Computed substitutions in a minibinder against a multi-ubiquitin domain-containing protein

The target is a multi-ubiquitin domain-containing protein from Hyphomicrobiales, and the sequence used here may be one domain of it. The binder is a minibinder of 76 residues.

Target sequence: MANPNADTVEIFVNTQPHHVSKGEISHADLVKIAYGVVGEEVRGYSVTYERGPNPDKPDDVLPFGGSIKVKKDMRFDVFPTGRS

Starting binder sequence: SRDLLRRVGEEIGRAFEAAYPEEARTLTALELIDAAAPAISEAVEDLRRRGLVNDPDAKAIVIGSFLRYIRRRRAQ

The predicted pose of the binder on its target:
């Protein structure tokens, strides 16, 4: 049961593969993965995704302060959008 | 609505691909965003000025839809 790789899924963050734990991943987690940024500066970044877990809206924004259930082969784009 | 913003992003992607076909096939996501930034910013600001959008995530939605259009085209 507790196999380190058996409890992870592969996702892509800015085209780079990452293995992350099954469960939820947050906006802040993804900004840290993509740019190494933490704290209040995280607010200056946006996260969008494709192949998400909601079949009605598989491609959407993950807002600041939000989290989403990880699904194998999700593609996240993390990019600076300025101060708003 | 977010559907309007997604359509705008797709239209910007279509226009970008028509004008810069090699760049649409080869640029990284950050390079694509930098190249399309004037068009994206102008489109979002215009919609806000006209009262058609008040979503605080408007720019992110347009950028995401633009990138998804480009990526879908690369896969074809």
């Amino acid at each position: 049961m507790a196999n380190p790789n058996a409890d992870t899924v592969e996702i892509f963050v800015n085209t780079q593969p990452h293995h992350v734990s099954k469960g939820e991943i947050s906006h802040a987690d993804l900004v840290k993965i993509a740019y190494g940024v933490v704290g209040e500066e995280v607010r200056g970044y946006s996260v969008t995704y494709e192949r998400g877990p909601n079949p009605d809206k598989p491609d959407d924004v993950l807002p600041f302060g939000g989290s989403i259930k990880v699904k194998k082969d999700m593609r996240f784009d993390v990019f600076p959008t300025g101060r708003s | 609505s977010r559907d309007l913003l997604r359509r705008v992003g797709e239209e910007i992607g279509r226009a970008f691909e028509a004008a810069y076909p090699e760049e649409a096939r080869t640029l990284t996501a950050l390079e694509l965003i930098d190249a399309a930034a004037p068009a994206i910013s102008e489109a979002v600001e215009d919609l806000r000025r006209r009262g058609l959008v008040n979503d605080p995530d408007a720019k992110a939605i347009v950028i995401g839809s633009f990138l998804r259009y480009i990526r879908r085209r690369r896969a074809q």

The site combines strand, loop and helix. Its strand residues are Ser46, Thr48, Glu50, Asp77, Val78, Phe79 and Pro80; its loop residues are Asn14, Thr15, Asp59, Val61, Thr81, Gly82, Arg83 and Ser84; Tyr35 comes from a helix. Phe79, Pro80 and Val61 offer nonpolar surface, while Glu50, Asp59 and Asp77 carry negative charge. Structures and binding outcomes alike come from a structure prediction model, not from experiment. For the starting design, the model settles on no reliable placement against the target. Every substitution below is made in the binder, and each round is compared with the incumbent, the best design up to that point.

Round 1. The substitution is Ile63Met, in helix 4. Because the starting design has no reliable placement, the contacts of the old isoleucine cannot be stated. The variant outperforms the starting design in silico by a plain margin and becomes the incumbent, so Met63 is carried forward. Met63 now lies against the target's Phe79. A long, flexible, nonpolar side chain plausibly suits an aromatic ring, though without an earlier pose the gain cannot be traced contact by contact.

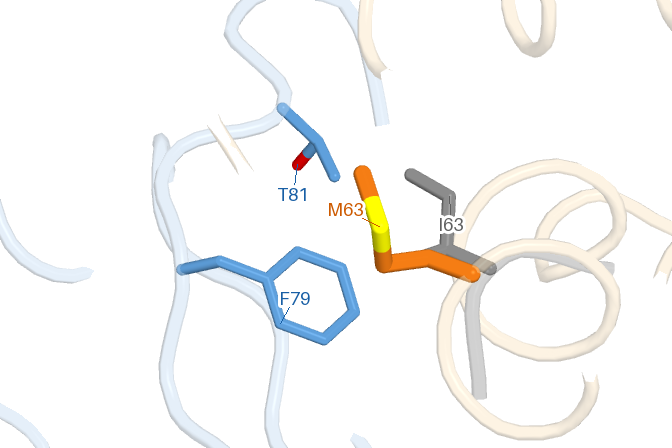
Close-up of Ile63Met near the target's Phe79 and Thr81, with the old side chain in gray, the new one in orange and the target's residues in blue. Dashes in these pictures mark polar contacts in a single prediction; a bond that most other predictions lack is treated as absent in the text.

Round 2. Arg68Gln + Arg71Asp changes two helix 4 residues. In the incumbent, Arg68 contacts the target's Glu50 and Asp59, with a salt bridge to Asp59, and Arg71 forms salt bridges with the target's Glu50 and Asp77. The pair is predicted to weaken binding greatly, and the incumbent stands. Neither new side chain has a dependable position in the model. The likely reason is charge: two positive groups facing acidic residues are gone, and Asp71 adds a negative one. The round does not separate the two substitutions.

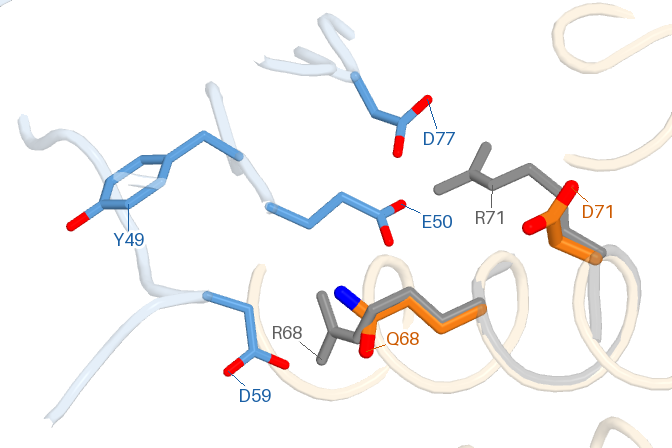
Close-up of Arg71Asp and Arg68Gln, laid onto the earlier design's pose, with the target's Tyr49, Glu50, Asp59 and Asp77.

Round 3. Arg2Asp + Asp57Gln pairs a helix 1 residue with a loop residue. Arg2 makes a salt bridge with the target's Asp60, and Asp57 rests against the target's Val61. In silico the variant performs about level with the incumbent, which is retained. Asp2 now pairs with the target's Lys57 but sits near the like-charged Asp60, while Gln57 keeps the Val61 contact. Elsewhere, the binder's Arg6 comes close to the like-charged Lys57, and its Ala60 shifts from the target's Phe79 to Val61. These gains and losses may roughly cancel.

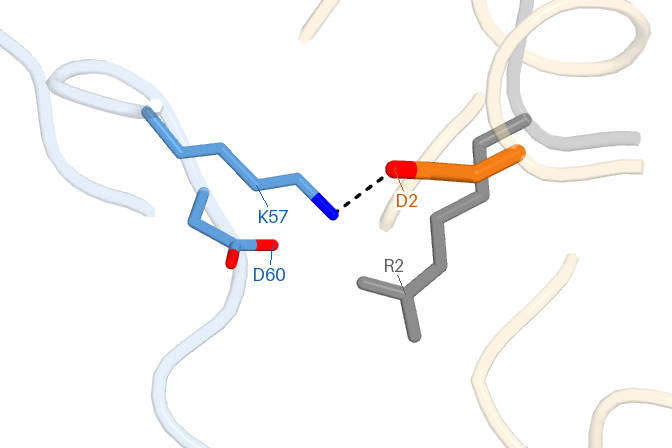
Close-up of Arg2Asp with the target's Lys57 and Asp60.

Round 4. Arg6Tyr + Ala60Tyr places a tyrosine in helix 1 and another in helix 4. Arg6 only grazes the target's Asp59 and Asp60, whereas Ala60 sits directly against the target's Phe79. The double variant underperforms the incumbent in silico by a large margin and is dropped. The model no longer places either tyrosine reliably. One plausible cause is size, since tyrosine is far bulkier than the alanine it replaces beside Phe79, but the loss of Arg6 could also contribute.

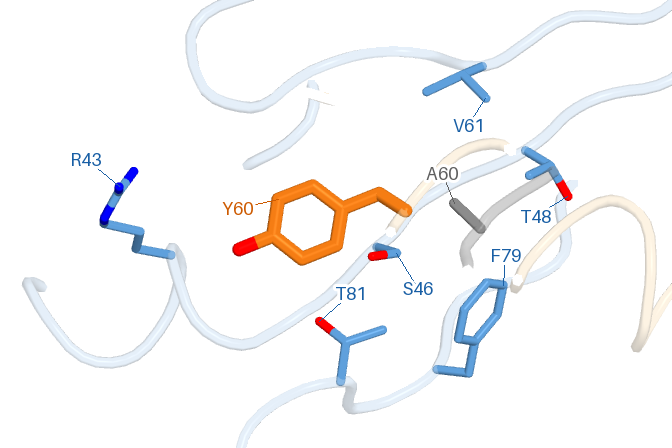
Close-up of Ala60Tyr with the target's Arg43, Ser46, Thr48, Val61, Phe79 and Thr81.

Round 5. Ser41Ala is a single substitution in helix 3, at a residue with no lasting contact to the target. Predicted binding is essentially unchanged, and the incumbent keeps Ser41. Ala41 likewise makes no lasting contact. Elsewhere, the side chain of the binder's Lys59 gains a hydrogen bond to the backbone of the target's Thr81, without a visible benefit overall. A small change away from the contact surface would be expected to matter little.

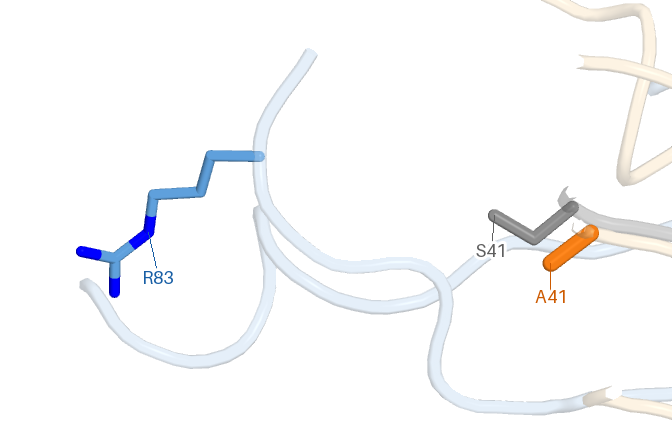
Close-up of Ser41Ala with the target's Arg83.

Round 6. Lys59Arg + Ile61Val alters two helix 4 residues at the edge of the contact. Lys59 lightly touches the target's Thr81, and Ile61 lightly touches the target's Val61. The variant matches the incumbent in silico, with no meaningful difference, and is not adopted. Both replacements keep the same light contacts. Each is also a conservative exchange, one positive side chain for another and one branched nonpolar side chain for a slightly smaller one, which fits the flat result.

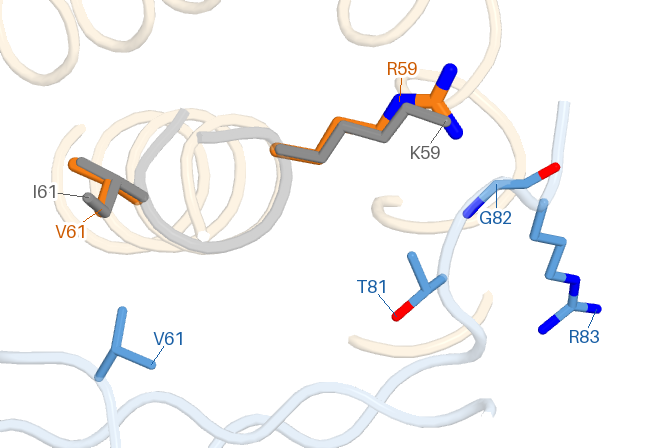
Close-up of Lys59Arg and Ile61Val with the target's Val61, Thr81, Gly82 and Arg83.

Round 7. Ile61Val is now tried alone. The old isoleucine has the same slight contact with the target's Val61 as before. Again the prediction shows no real change, and Ile61 stays in the incumbent. Val61 of the binder still brushes Val61 of the target. Losing one methylene group at so light a contact probably costs little.

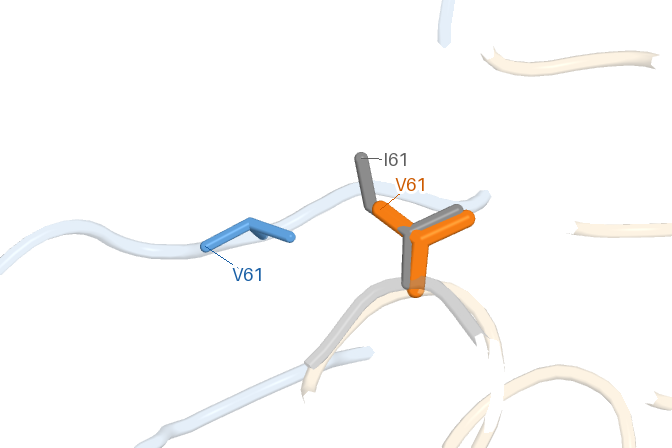
Close-up of Ile61Val with the target's Val61.

Round 8. Ala29Ser is a single substitution in helix 3. Ala29 makes only a slight contact with the target's Thr15. The variant is predicted to bind about as well as the incumbent, so Ala29 remains. Ser29 reaches a little further, lightly meeting the target's Asn14, Thr15 and Asp77. Serine is only marginally larger than alanine, and these additional touches are probably too weak to shift the outcome.

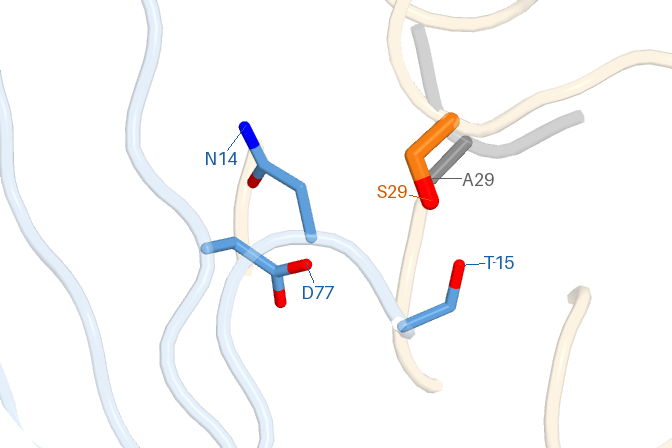
Close-up of Ala29Ser with the target's Asn14, Thr15 and Asp77.

Round 9. Asp57Asn + Lys59Tyr joins a loop substitution to one in helix 4. Asp57 rests on the target's Val61, and Lys59 has just a glancing contact with the target's Thr81. The pair is predicted to strengthen binding greatly; it becomes the incumbent, and both Asn57 and Tyr59 are carried forward. Asn57 keeps its place against Val61, while Tyr59 covers the target's Phe79, Thr81 and Gly82. The binder's Leu67 also gains contact with Phe79. The broad aromatic side chain of Tyr59 is the likelier source of the gain, although the round does not isolate it.

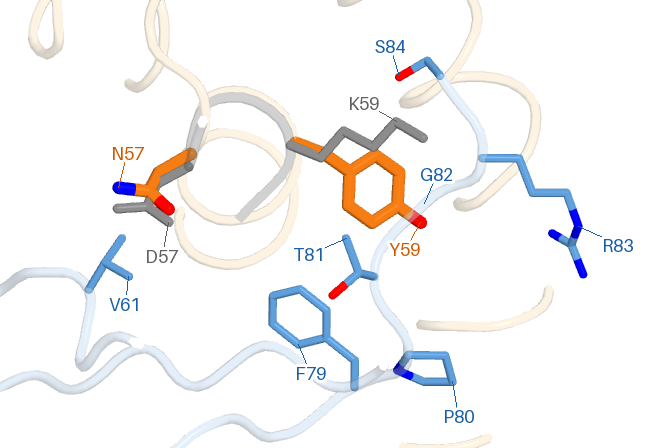
Close-up of Lys59Tyr and Asp57Asn with the target's Val61, Phe79, Pro80, Thr81, Gly82, Arg83 and Ser84.

Round 10. Arg48Trp + Met63Leu changes helix 3 and helix 4. Arg48 lightly touches the target's Ser84, and Met63 lies against the target's Phe79. The variant falls far below the incumbent in silico, so Arg48 and Met63 are kept. Neither Trp48 nor Leu63 is positioned reliably. Tryptophan brings much more bulk and removes a charge, while leucine is a milder change from methionine, but the contacts do not show which substitution is responsible.

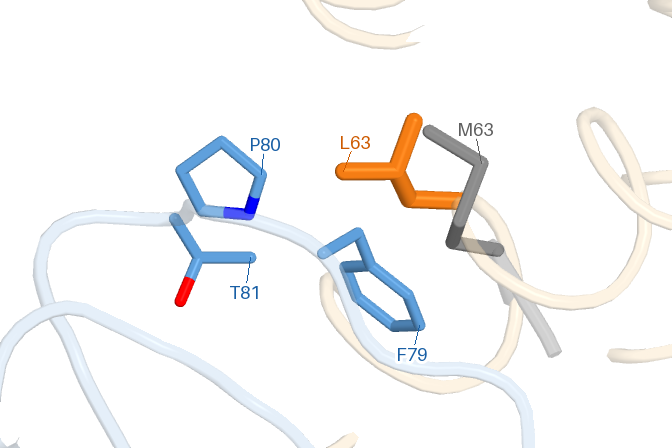
Close-up of Met63Leu with the target's Phe79, Pro80 and Thr81.

Round 11. Val8Ala + Tyr59Lys pairs a helix 1 residue that has no lasting target contact with the helix 4 tyrosine that covers the target's Phe79, Thr81 and Gly82. Binding is predicted to weaken greatly, and the incumbent is unchanged. Lys59 only skims Phe79 and Thr81. The binder's Leu67 also loses Phe79, and its Arg72 loses a salt bridge with the target's Glu50. Lysine lacks an aromatic face to cover this surface, which probably explains much of the drop, though a contribution from Val8Ala cannot be excluded.

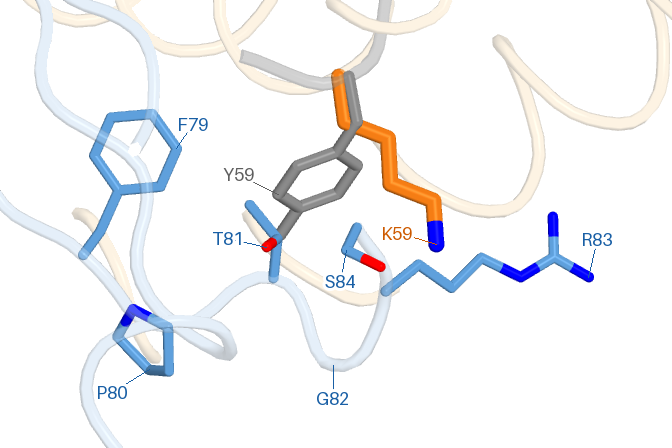
Close-up of Tyr59Lys with the target's Phe79, Pro80, Thr81, Gly82, Arg83 and Ser84.

Round 12. Arg71Met is a single substitution in helix 4. Arg71 forms salt bridges with the target's Glu50 and Asp77, and it also lies against the target's Arg75 despite their like charges. The variant underperforms in silico by a large margin, and Arg71 is retained. Met71 has no trustworthy placement in the model. Methionine is long enough to offer nonpolar contact but has no positive charge for the two acidic residues, the likely reason for the loss.

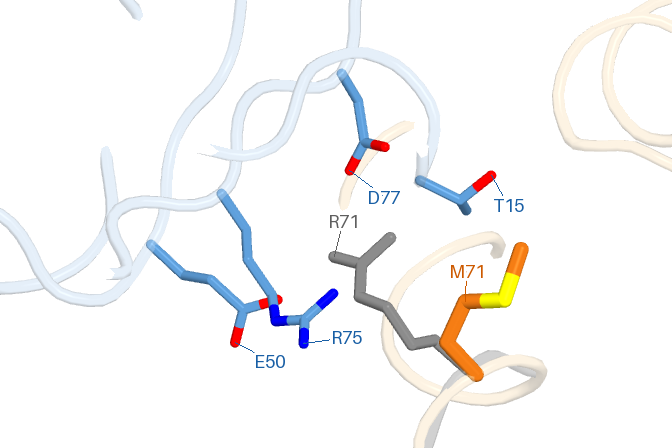
Close-up of Arg71Met, laid onto the earlier design's pose, with the target's Thr15, Glu50, Arg75 and Asp77.

Round 13. Asn57Thr + Leu67Asn combines a loop substitution with one in helix 4. Asn57 sits on the target's Val61, and Leu67 contacts the target's Asp77 and Phe79. The pair is predicted to bind far more weakly than the incumbent, which stands. Thr57 still meets Val61, but Asn67 keeps only Asp77 and gives up Phe79. The binder's Leu30 gains contact with the target's Asn14, while its Arg72 loses the salt bridge with Glu50. A polar side chain is a poor replacement for leucine beside an aromatic ring, a plausible but not isolated cause.

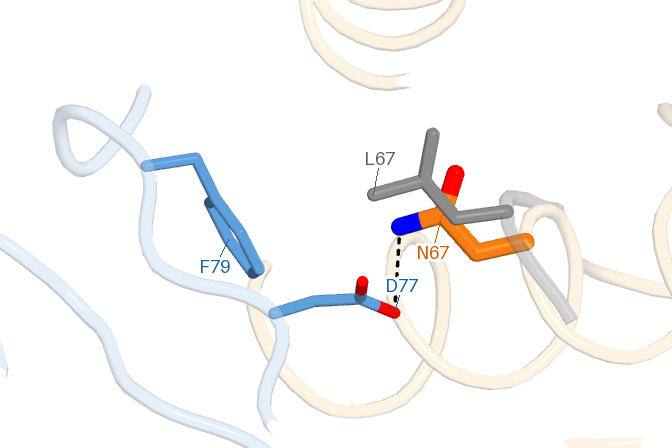
Close-up of Leu67Asn with the target's Asp77 and Phe79.

Round 14. Glu45Tyr + Tyr59Ile affects helix 3 and helix 4. Glu45 has a slight contact with the target's Ser84; Tyr59 covers the target's Phe79, Thr81 and Gly82. In silico, the variant does far worse than the incumbent and is set aside. Neither replacement has a settled position. Isoleucine is nonpolar but smaller than tyrosine and not aromatic, so it may cover less of the surface; the added bulk at position 45 may matter too.

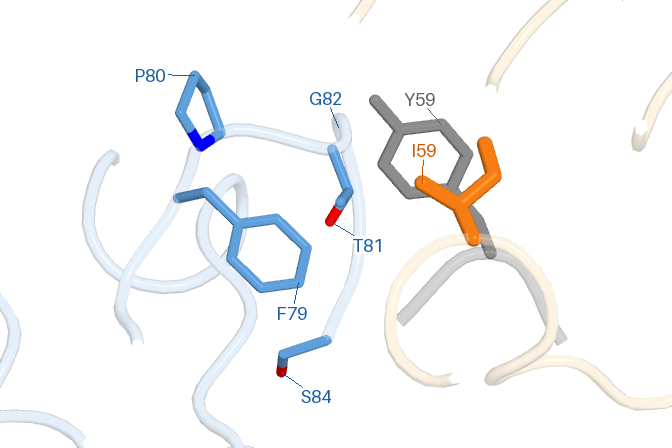
Close-up of Tyr59Ile with the target's Phe79, Pro80, Thr81, Gly82 and Ser84.

Round 15. Leu30Val + Tyr59His again pairs helix 3 with helix 4. Leu30 lies against the target's Tyr35, and Tyr59 has the contacts described in the previous round. Predicted binding drops greatly, leaving the incumbent in place. Yet His59 still meets Phe79, Thr81 and Gly82, and its side chain adds a hydrogen bond to the backbone of Gly82. Val30 makes only light contact with the target's Asn14 and Tyr35. The smaller side chain at position 30 may contribute, but the contacts do not account for so large a loss.

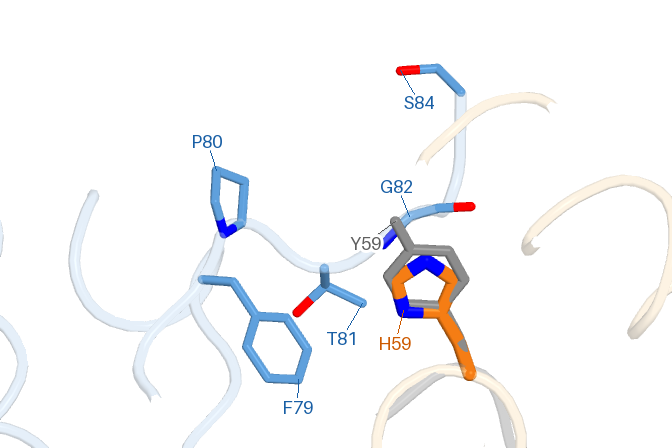
Close-up of Tyr59His with the target's Phe79, Pro80, Thr81, Gly82 and Ser84.

Round 16. Arg2Ala + Ala29Ile changes helix 1 and helix 3. Arg2 forms a salt bridge with the target's Asp60, and Ala29 sits against the target's Asn14. The variant plainly outperforms the incumbent in silico and replaces it, carrying both Ala2 and Ile29 forward. Ala2 has no lasting target contact, whereas Ile29 reaches Asn14, Thr15 and Asp77. The binder's Ala60 gains Val61, while Arg68 loses its salt bridge with Asp59 and Arg71 its contact with Arg75. The larger nonpolar surface of Ile29 is a plausible source of the gain, but the pair is not separated.

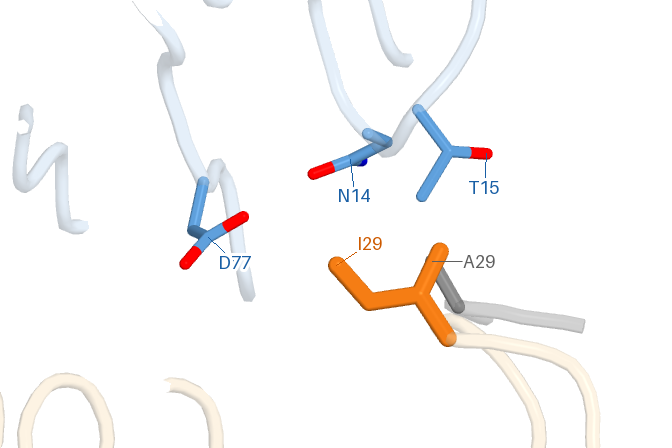
Close-up of Ala29Ile with the target's Asn14, Thr15 and Asp77.

The best design overall is the variant from round 16. It carries Arg2Ala, Ala29Ile, Asp57Asn, Lys59Tyr and Ile63Met, and is predicted to bind far better than the starting design, with a confidently modelled interface.

Final binder sequence: SADLLRRVGEEIGRAFEAAYPEEARTLTILELIDAAAPAISEAVEDLRRRGLVNDPNAYAIVMGSFLRYIRRRRAQ

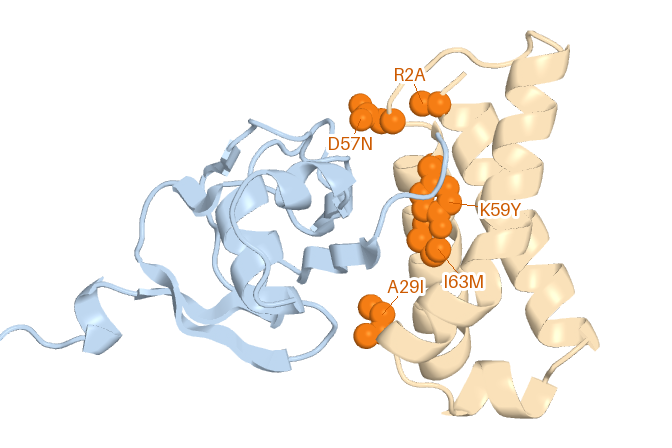
The whole final complex, with the target in pale blue, the binder in pale orange and the side chains that differ from the start shown as orange spheres.

What this target wants from a binder, as far as the predictions go, is a nonpolar and aromatic surface over Phe79 with positive charge beside it. Helix 4 carries most of this. The predictions favor tyrosine at position 59, over Phe79, Thr81 and Gly82: lysine, isoleucine and histidine all fare much worse there, though each arrives with a second substitution. They favor methionine over isoleucine at position 63; leucine remains unresolved because it was tried only alongside Arg48Trp. Leucine at position 67 also suits Phe79, and asparagine appears unfavorable, with the same kind of doubt. Alanine at position 60 fits against Val61 and Phe79, where a bulky tyrosine may be too large.

Arginine at position 71 has the clearest support, since replacing it alone with methionine is predicted to cost a great deal; it answers Glu50 and Asp77. Arg68, near Glu50 and Asp59, probably helps, but was tested only together with position 71. Removing positive charge from this acidic patch is best avoided.

On helix 3, isoleucine at position 29 is favored beside Asn14, Thr15 and Asp77, while serine brings no gain over alanine. Ile33 and Val44 also contact Phe79 and Ser84, respectively, but neither was varied. The loop residue at position 57 keeps touching Val61 as aspartate, glutamine, asparagine or threonine, so that contact alone does not distinguish them. Positions 41 and 61 tolerate the small changes tried, and position 2 does not seem to need its arginine. Effort is therefore better spent on the surface around Phe79 and its acidic neighbors than on these peripheral positions.